Side chains at the interface of a minibinder and a Diaporthe membrane protein

The target is an integral membrane protein from the fungus Diaporthe. Its sequence, which may cover just one domain, is: MSSASPKPVKITTFPLRNQPGRIAGYTIGAALMLLISRRGFIAPGSIIYNTLIKTPEAAQTAAKIQDWAFLFVVGAHSIEVPLFAVTKLKKHGVPFFSVLWWKWAVACFVGGLAAWKHFALTVAAAEGKRA

The site is mostly helical, with glycines and alanines lying among larger hydrophobic side chains and a few charged ones. The binder, an 83-residue minibinder, meets it chiefly through its second helix. Its starting sequence is: SEERERLKETVKEAKKEIKNHTKGSIAITTIIVSHVVKTGDISESVLLLSALIGLILISIHIFDFSFLKDAEELLEEVEEAEQ

Folding the sequences together gives this model.
């Protein structure tokens, strides 16, 4: 404990059970990522096209919206994942490419900065138990 | 202790973030409603963009409240341990 007082705790879990808000947030995030990633969700014959878009002119606008959302959201989250891995997961002893590593990496891809905050509280809880 | 004070600051900052995100949500909602009221534009494009923005704002608030709940619970645990 002495020389290790500022040492990073090792994280061995991805705590999600009994956290319904986080489950809901990650679920909605995944649904949004899927929605903006596939043209088929807004193409003729889809529920969204048949109920909201309805015309070829609106479909062109919807496609532009989907493309910009994909670039901004998916792009930002894709950059955040490697930064999260090399700065947080590595620091706190999460083995590279392990099952645990992938759980956190996928969470970061889906939730972005929310996963960084989720990880920070997981670290804080582990620090409390080490005391 | 240092841990207790850090968690108090974390809870305070989480509440501040919720206030800021709520103000942003109100501003965005006001912009959309004002557009519809002034122009009568309820086209499919407006509805789709509004639905997407709404889902994003809902997701942000769900994560914000989950973070606040977890931070408050951790603070309670630390305060009980320090009695």
């Amino acid at each position: 404990m002495s020389s290790a007082s500022p040492k990073p705790v090792k994280i061995t879990t991805f705590p999600l059970r009994n956290q319904p808000g986080r489950i809901a947030g990650y679920t909605i995030g995944a649904a949004l990522m899927l929605l903006i990633s596939r043209r088929g969700f807004i193409a003729p014959g889809s529920i969204i096209y048949n109920t909201l878009i309805k015309t070829p002119e609106a479909a062109q606008t919807a496609a532009k919206i989907q493309d910009w959302a994909f670039l901004f959201v998916v792009g930002a989250h894709s950059i955040e994942v490697p930064l999260f891995a090399v700065t947080k997961l590595k620091k706190h002893g999460v083995p590279f490419f392990s099952v645990l590593w992938w759980k956190w990496a996928v969470a970061c891809f889906v939730g972005g900065l929310a996963a960084w905050k989720h990880f920070a509280l997981t670290v804080a809880a582990a620090e409390g138990k080490r005391a | 202790s240092e841990e207790r004070e850090r968690l108090k600051e974390t809870v305070k900052e989480a509440k501040k973030e919720i206030k800021n995100h709520t103000k942003g949500s109100i501003a965005i909602t006001t912009i959309i409603v004002s557009h519809v009221v002034k122009t009568g534009d309820i086209s499919e494009s407006v509805l789709l963009l509004s639905a997407l923005i709404g889902l994003i704002l809902i997701s942000i608030h769900i994560f914000d409240f989950s973070f606040l709940k977890d931070a408050e619970e951790l603070l309670e645990e630390v305060e009980e341990a320090e009695q």

Every structure here, and the effect of every edit, is computed rather than measured. Each variant makes one edit to the running best, which at first is the starting binder.

Problem: Should the E44→P variant be considered a downgrade from the starting binder?

Solution: No, it is predicted to be a large upgrade. Binder E44, in the second helix, rests against target I53 and A58. Proline keeps only the A58 contact, while farther along, binder D70 gains one with target L121. Proline removes a charge beside nonpolar residues and restricts the backbone, either of which may help seat the helix. E44→P is carried forward.

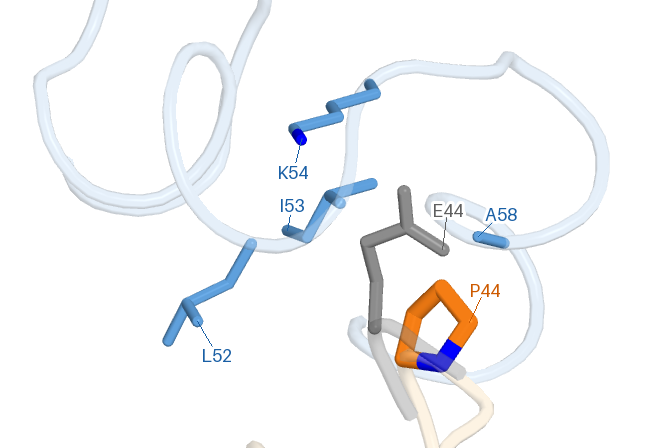
E44→P beside target L52, I53, K54 and A58, with the old side chain gray, the new one orange and the target's residues blue. These views use one predicted model apiece and draw its polar contacts as dashes; the description keeps to bonds found in a majority of the models.

Problem: Could R6→F weaken the interaction with the target?

Solution: Yes, it is expected to weaken it greatly. Binder R6, in the first helix, only grazes target E127, whereas phenylalanine lies against target A124. Binder P44, S45 and L49 gain contacts with target I53, T61 and I65 respectively, and binder D70 loses target L121. These changes, mostly gains, do not explain the drop.

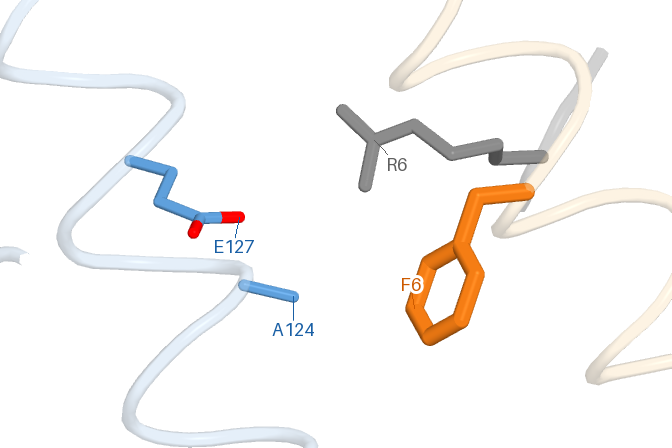
R6→F with target A124 and E127.

Problem: Is the F63→M variant predicted to bind worse than the running best?

Solution: Yes, far worse. The ring of binder F63 lies across target G25, Y26, G111 and A114. With methionine, the binder cannot be placed reliably on the target. Glycine and alanine leave room on a helix surface, and a broad, rigid ring probably fills it better than a flexible chain.

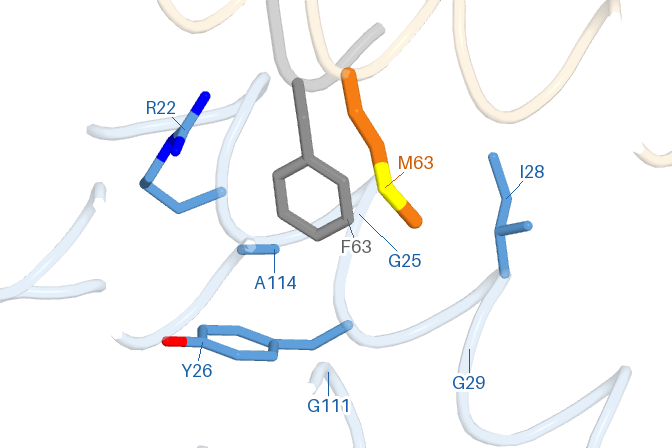
F63→M among target residues including G25, Y26, G111 and A114.

Problem: Does the F63→L variant count as a downgrade from the running best?

Solution: Yes, a severe one is predicted. Leucine replaces the same ring, and again no dependable bound arrangement emerges. It is hydrophobic but shorter and not flat, which suggests that this patch selects for shape as well as oiliness.

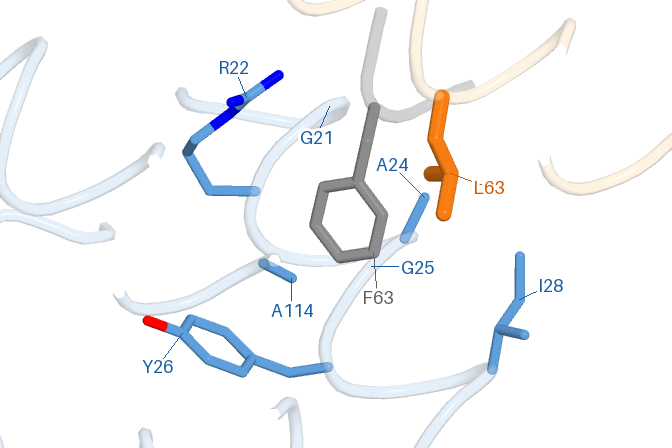
F63→L near target residues including R22, G25, Y26 and A114.

Problem: Might L52→W in the binder weaken the interaction?

Solution: Yes, predicted binding falls sharply. Binder L52 lightly brushes target I36, I65 and A69, and with tryptophan the binder's position becomes uncertain. Light contact need not mean spare room, and the double ring may be too bulky here.

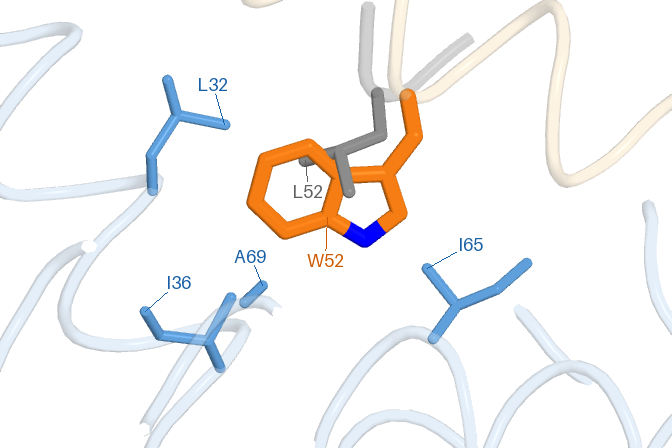
Binder L52→W with target L32, I36, I65 and A69.

Problem: Is the F67→Y variant worse at binding than the running best?

Solution: No, it is predicted to be better. Binder F67 sits against target K117 and L121, and tyrosine keeps both partners, so the contacts alone do not account for the gain. Its hydroxyl may suit the polar surroundings of the lysine while the ring still covers the leucine. F67→Y joins E44→P in the running best.

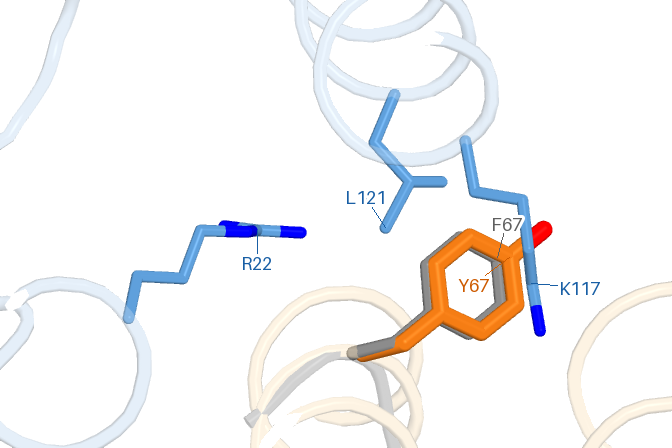
F67→Y with target R22, K117 and L121.

Problem: Should we regard the S45→L variant as a downgrade?

Solution: No, it is computed to be essentially a lateral move. Binder S45 just reaches target T61 and I65, and leucine makes fuller contact with both. Extra hydrophobic contact apparently adds little at this spot, and the running best keeps serine.

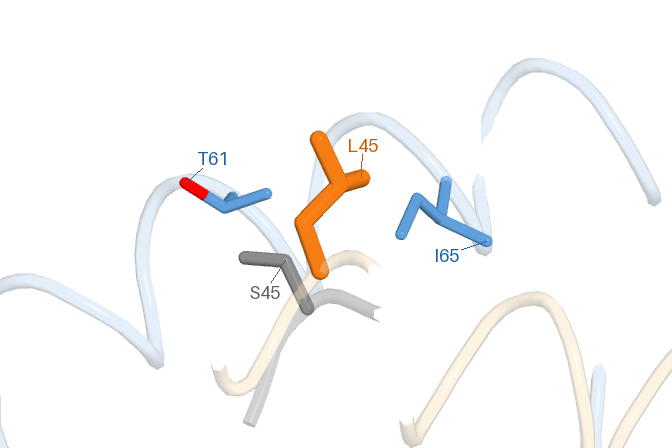
S45→L with target T61 and I65.

Problem: Could S59→T loosen the binder's hold on the target?

Solution: Unlikely; it is expected to strengthen it. Binder S59 skims target G25 and I28. Threonine also comes near target G29 and L32, though all these contacts stay light. It keeps the hydroxyl and adds a methyl group, which may fill a small gap against the target helix. S59→T is carried forward with E44→P and F67→Y.

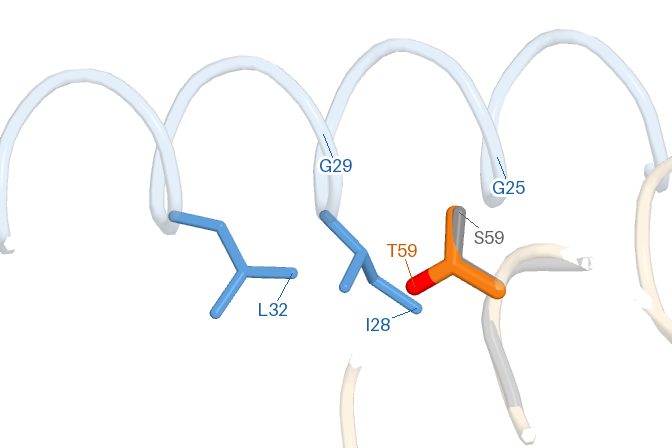
S59→T with target G25, I28, G29 and L32.

Problem: Does the F63→Y variant bind less well than this running best?

Solution: Yes, it is predicted to bind far less well. Tyrosine retains target G25, Y26 and A114 and forms a hydrogen bond to the backbone of G25, but loses target G111. Binder T59 settles against target I28, while binder D70 no longer nestles against target R22 and L121. Making room for the hydroxyl may shift the helix, costing more than the hydrogen bond returns.

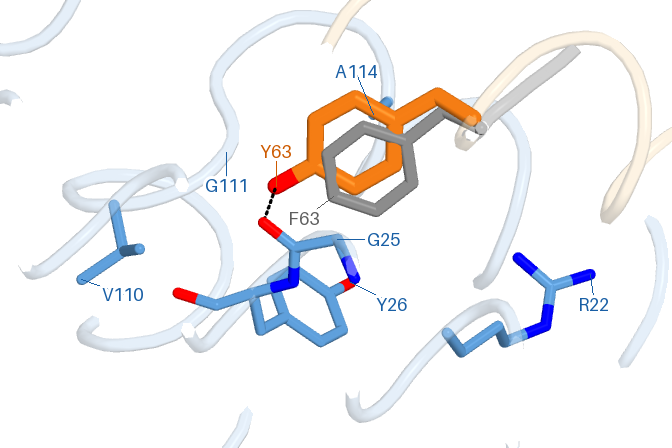
F63→Y with target R22, G25, Y26, V110, G111 and A114.

Problem: Is F63→L a downgrade when the binder also carries T59 and Y67?

Solution: Yes, it is a predicted downgrade, though a smaller one than before. This time leucine has a defined place, against target R22, G25 and A114, and binder S66 gains contact with R22 as well. The ring's contacts with target Y26 and G111 are gone, suggesting that leucine cannot span the patch.

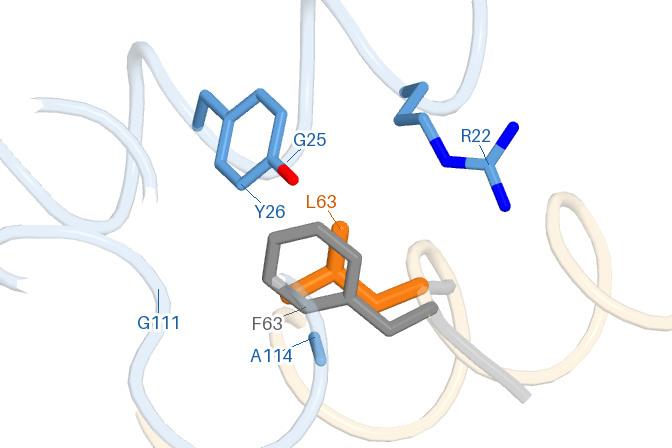
F63→L with target R22, G25, Y26, G111 and A114.

Problem: Could D70→M weaken the interaction?

Solution: Unlikely; predicted binding stays similar. Binder D70 touches target R22 and L121 and forms a salt bridge with the arginine. Methionine keeps only L121. Binder L74 trades target A124 for L121, and binder S45 loses contact with target T61. The salt bridge seems dispensable, or else hydrophobic contact makes up for it. The running best keeps aspartate.

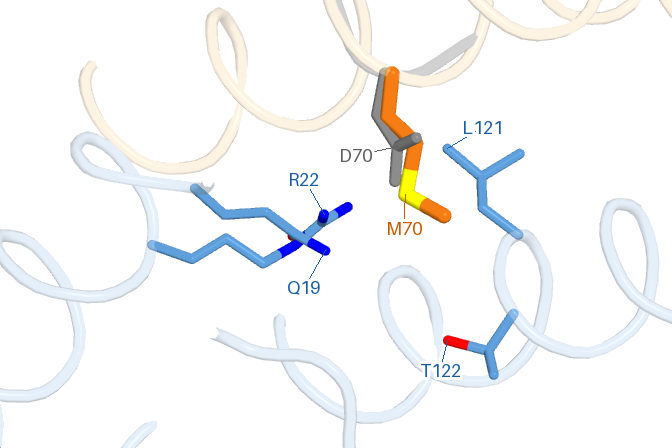
D70→M with target Q19, R22, L121 and T122.

Problem: Is the L74→E variant a poorer binder than the running best?

Solution: Yes, it is computed to be much poorer. Binder L74 covers target A124 and A125, while glutamate reaches only A125. Alanine side chains offer a carboxylate no partner, so the edit probably both shrinks a hydrophobic contact and leaves a charge uncompensated.

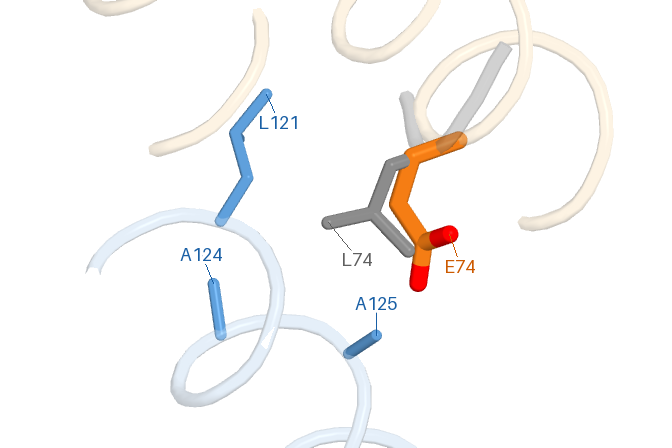
L74→E with target L121, A124 and A125.

Problem: With binder T59 and Y67 in place, should F63→M be considered a downgrade?

Solution: Yes, the predicted loss is again large. Methionine now lies against target G25, Y26 and A114 but misses G111, which phenylalanine reaches. A new salt bridge between binder D64 and target K117 does not rescue the variant. Incomplete coverage of the patch remains a plausible cause.

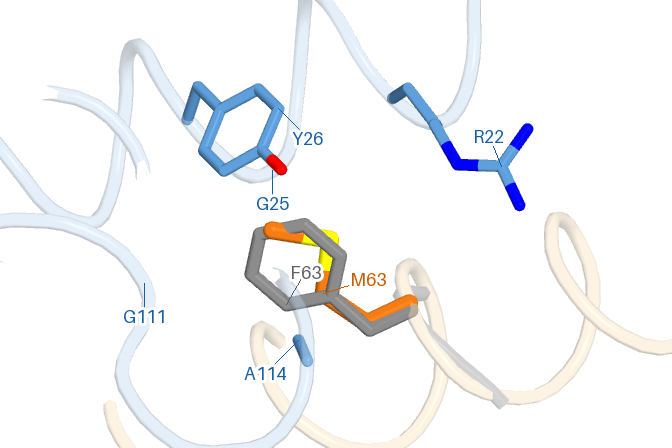
F63→M with target R22, G25, Y26, G111 and A114.

Problem: Might L55→K weaken the interaction with the target?

Solution: Yes, it is expected to weaken it severely. Binder L55 meets target L32 near the middle of the interface, and with lysine no trustworthy placement of the binder is found. Two leucines shield each other from water, whereas a lysine here would probably have to bury its charge.

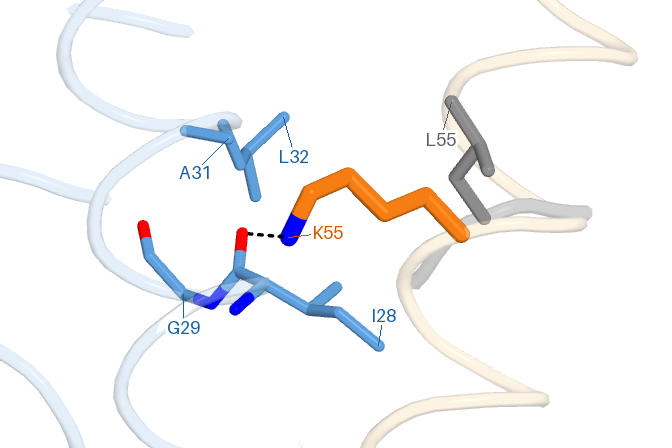
L55→K with target I28, G29, A31 and L32.

Problem: Is the variant with binder L52→D worse at binding than the running best?

Solution: Yes, it is predicted to be worse. Binder L52 makes glancing contact with target L32, I36, I65 and A69, and aspartate keeps only a faint touch on I65. A short, charged side chain seems ill suited to this hydrophobic neighborhood. Together with the tryptophan variant, this suggests a need for a nonpolar residue of moderate size.

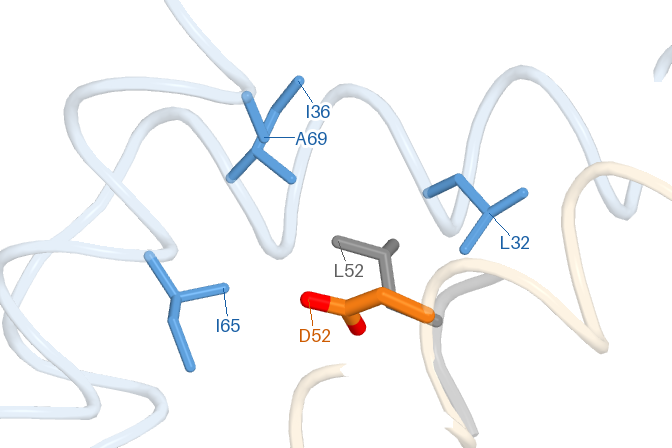
Binder L52→D with target L32, I36, I65 and A69.

Problem: Would the L49→D variant be a step down from the running best?

Solution: Yes, a large step down is predicted. Binder L49 rests on target I65, which aspartate hardly reaches. Binder P44 also loses target A58, and binder L48 loses target A62. A charge facing the isoleucine may loosen this whole stretch of helix.

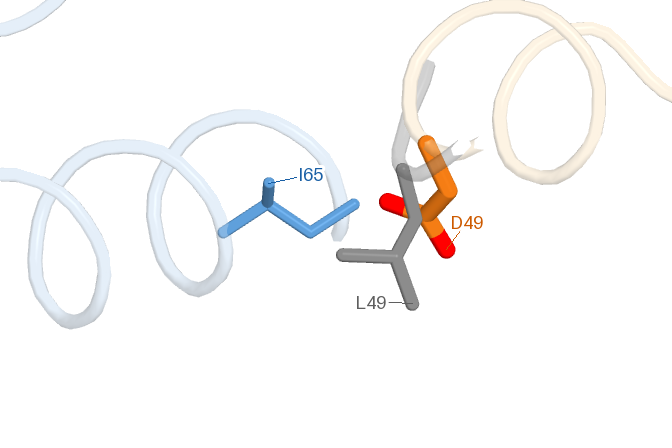
L49→D with target I65.

Problem: Could S66→D weaken the interaction?

Solution: Yes, modelled binding is far weaker. Binder S66 sits against target G21 and forms a hydrogen bond to the backbone of target R22. Aspartate keeps both and adds close contact and a salt bridge with R22, while binder D70 loses its own snug fit against that arginine. The contacts do not readily explain so large a loss, though two aspartates one helical turn apart may repel each other and compete for the same partner.

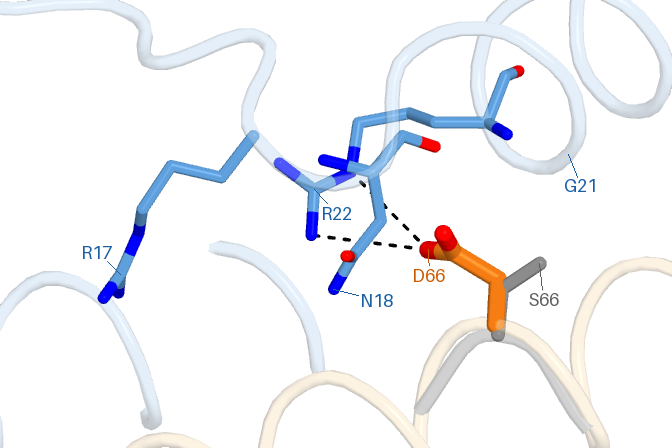
S66→D with target R17, N18, G21 and R22.

The best design overall carries E44→P, S59→T and F67→Y. It is predicted to bind far better than the starting binder, and its interface is modelled with confidence. Its sequence is: SEERERLKETVKEAKKEIKNHTKGSIAITTIIVSHVVKTGDISPSVLLLSALIGLILITIHIFDFSYLKDAEELLEEVEEAEQ

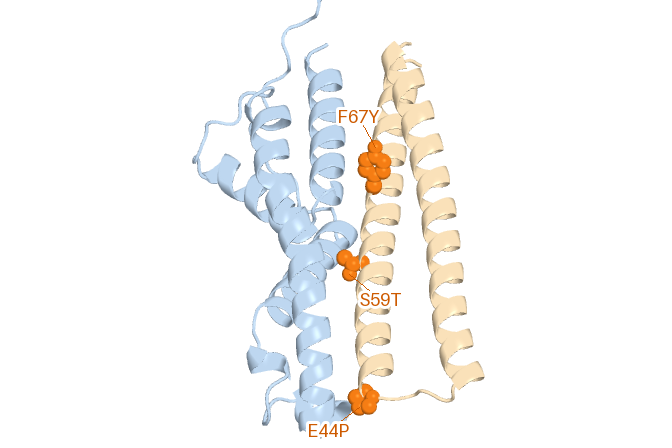
The whole final complex, with the target pale blue, the binder pale orange and the side chains changed by E44→P, S59→T and F67→Y as orange spheres.

The predictions favor a binder that lays one long, mostly hydrophobic helix face along this target. They strongly favor phenylalanine at binder position 63, over target G25, Y26, G111 and A114. They also favor leucine over the charged replacements tried at binder positions 49, 52, 55 and 74, which face nonpolar target residues such as I65, I36, L32 and A124.

Around that core, the preferred binder residues are proline at 44 beside target A58, threonine at 59 near target G25 and I28, serine at 66 against the backbone of target R22, and tyrosine at 67 over target K117 and L121. Binder positions 45 and 70 look more tolerant, each accepting a hydrophobic replacement with little predicted change.

The edits to avoid, according to the predictions, are charges on the binder's hydrophobic face, methionine, leucine or tyrosine at 63, tryptophan at 52, aspartate at 66 and phenylalanine at 6. A side chain that matches the local shape and polarity appears to matter more to this target than an added hydrogen bond or salt bridge.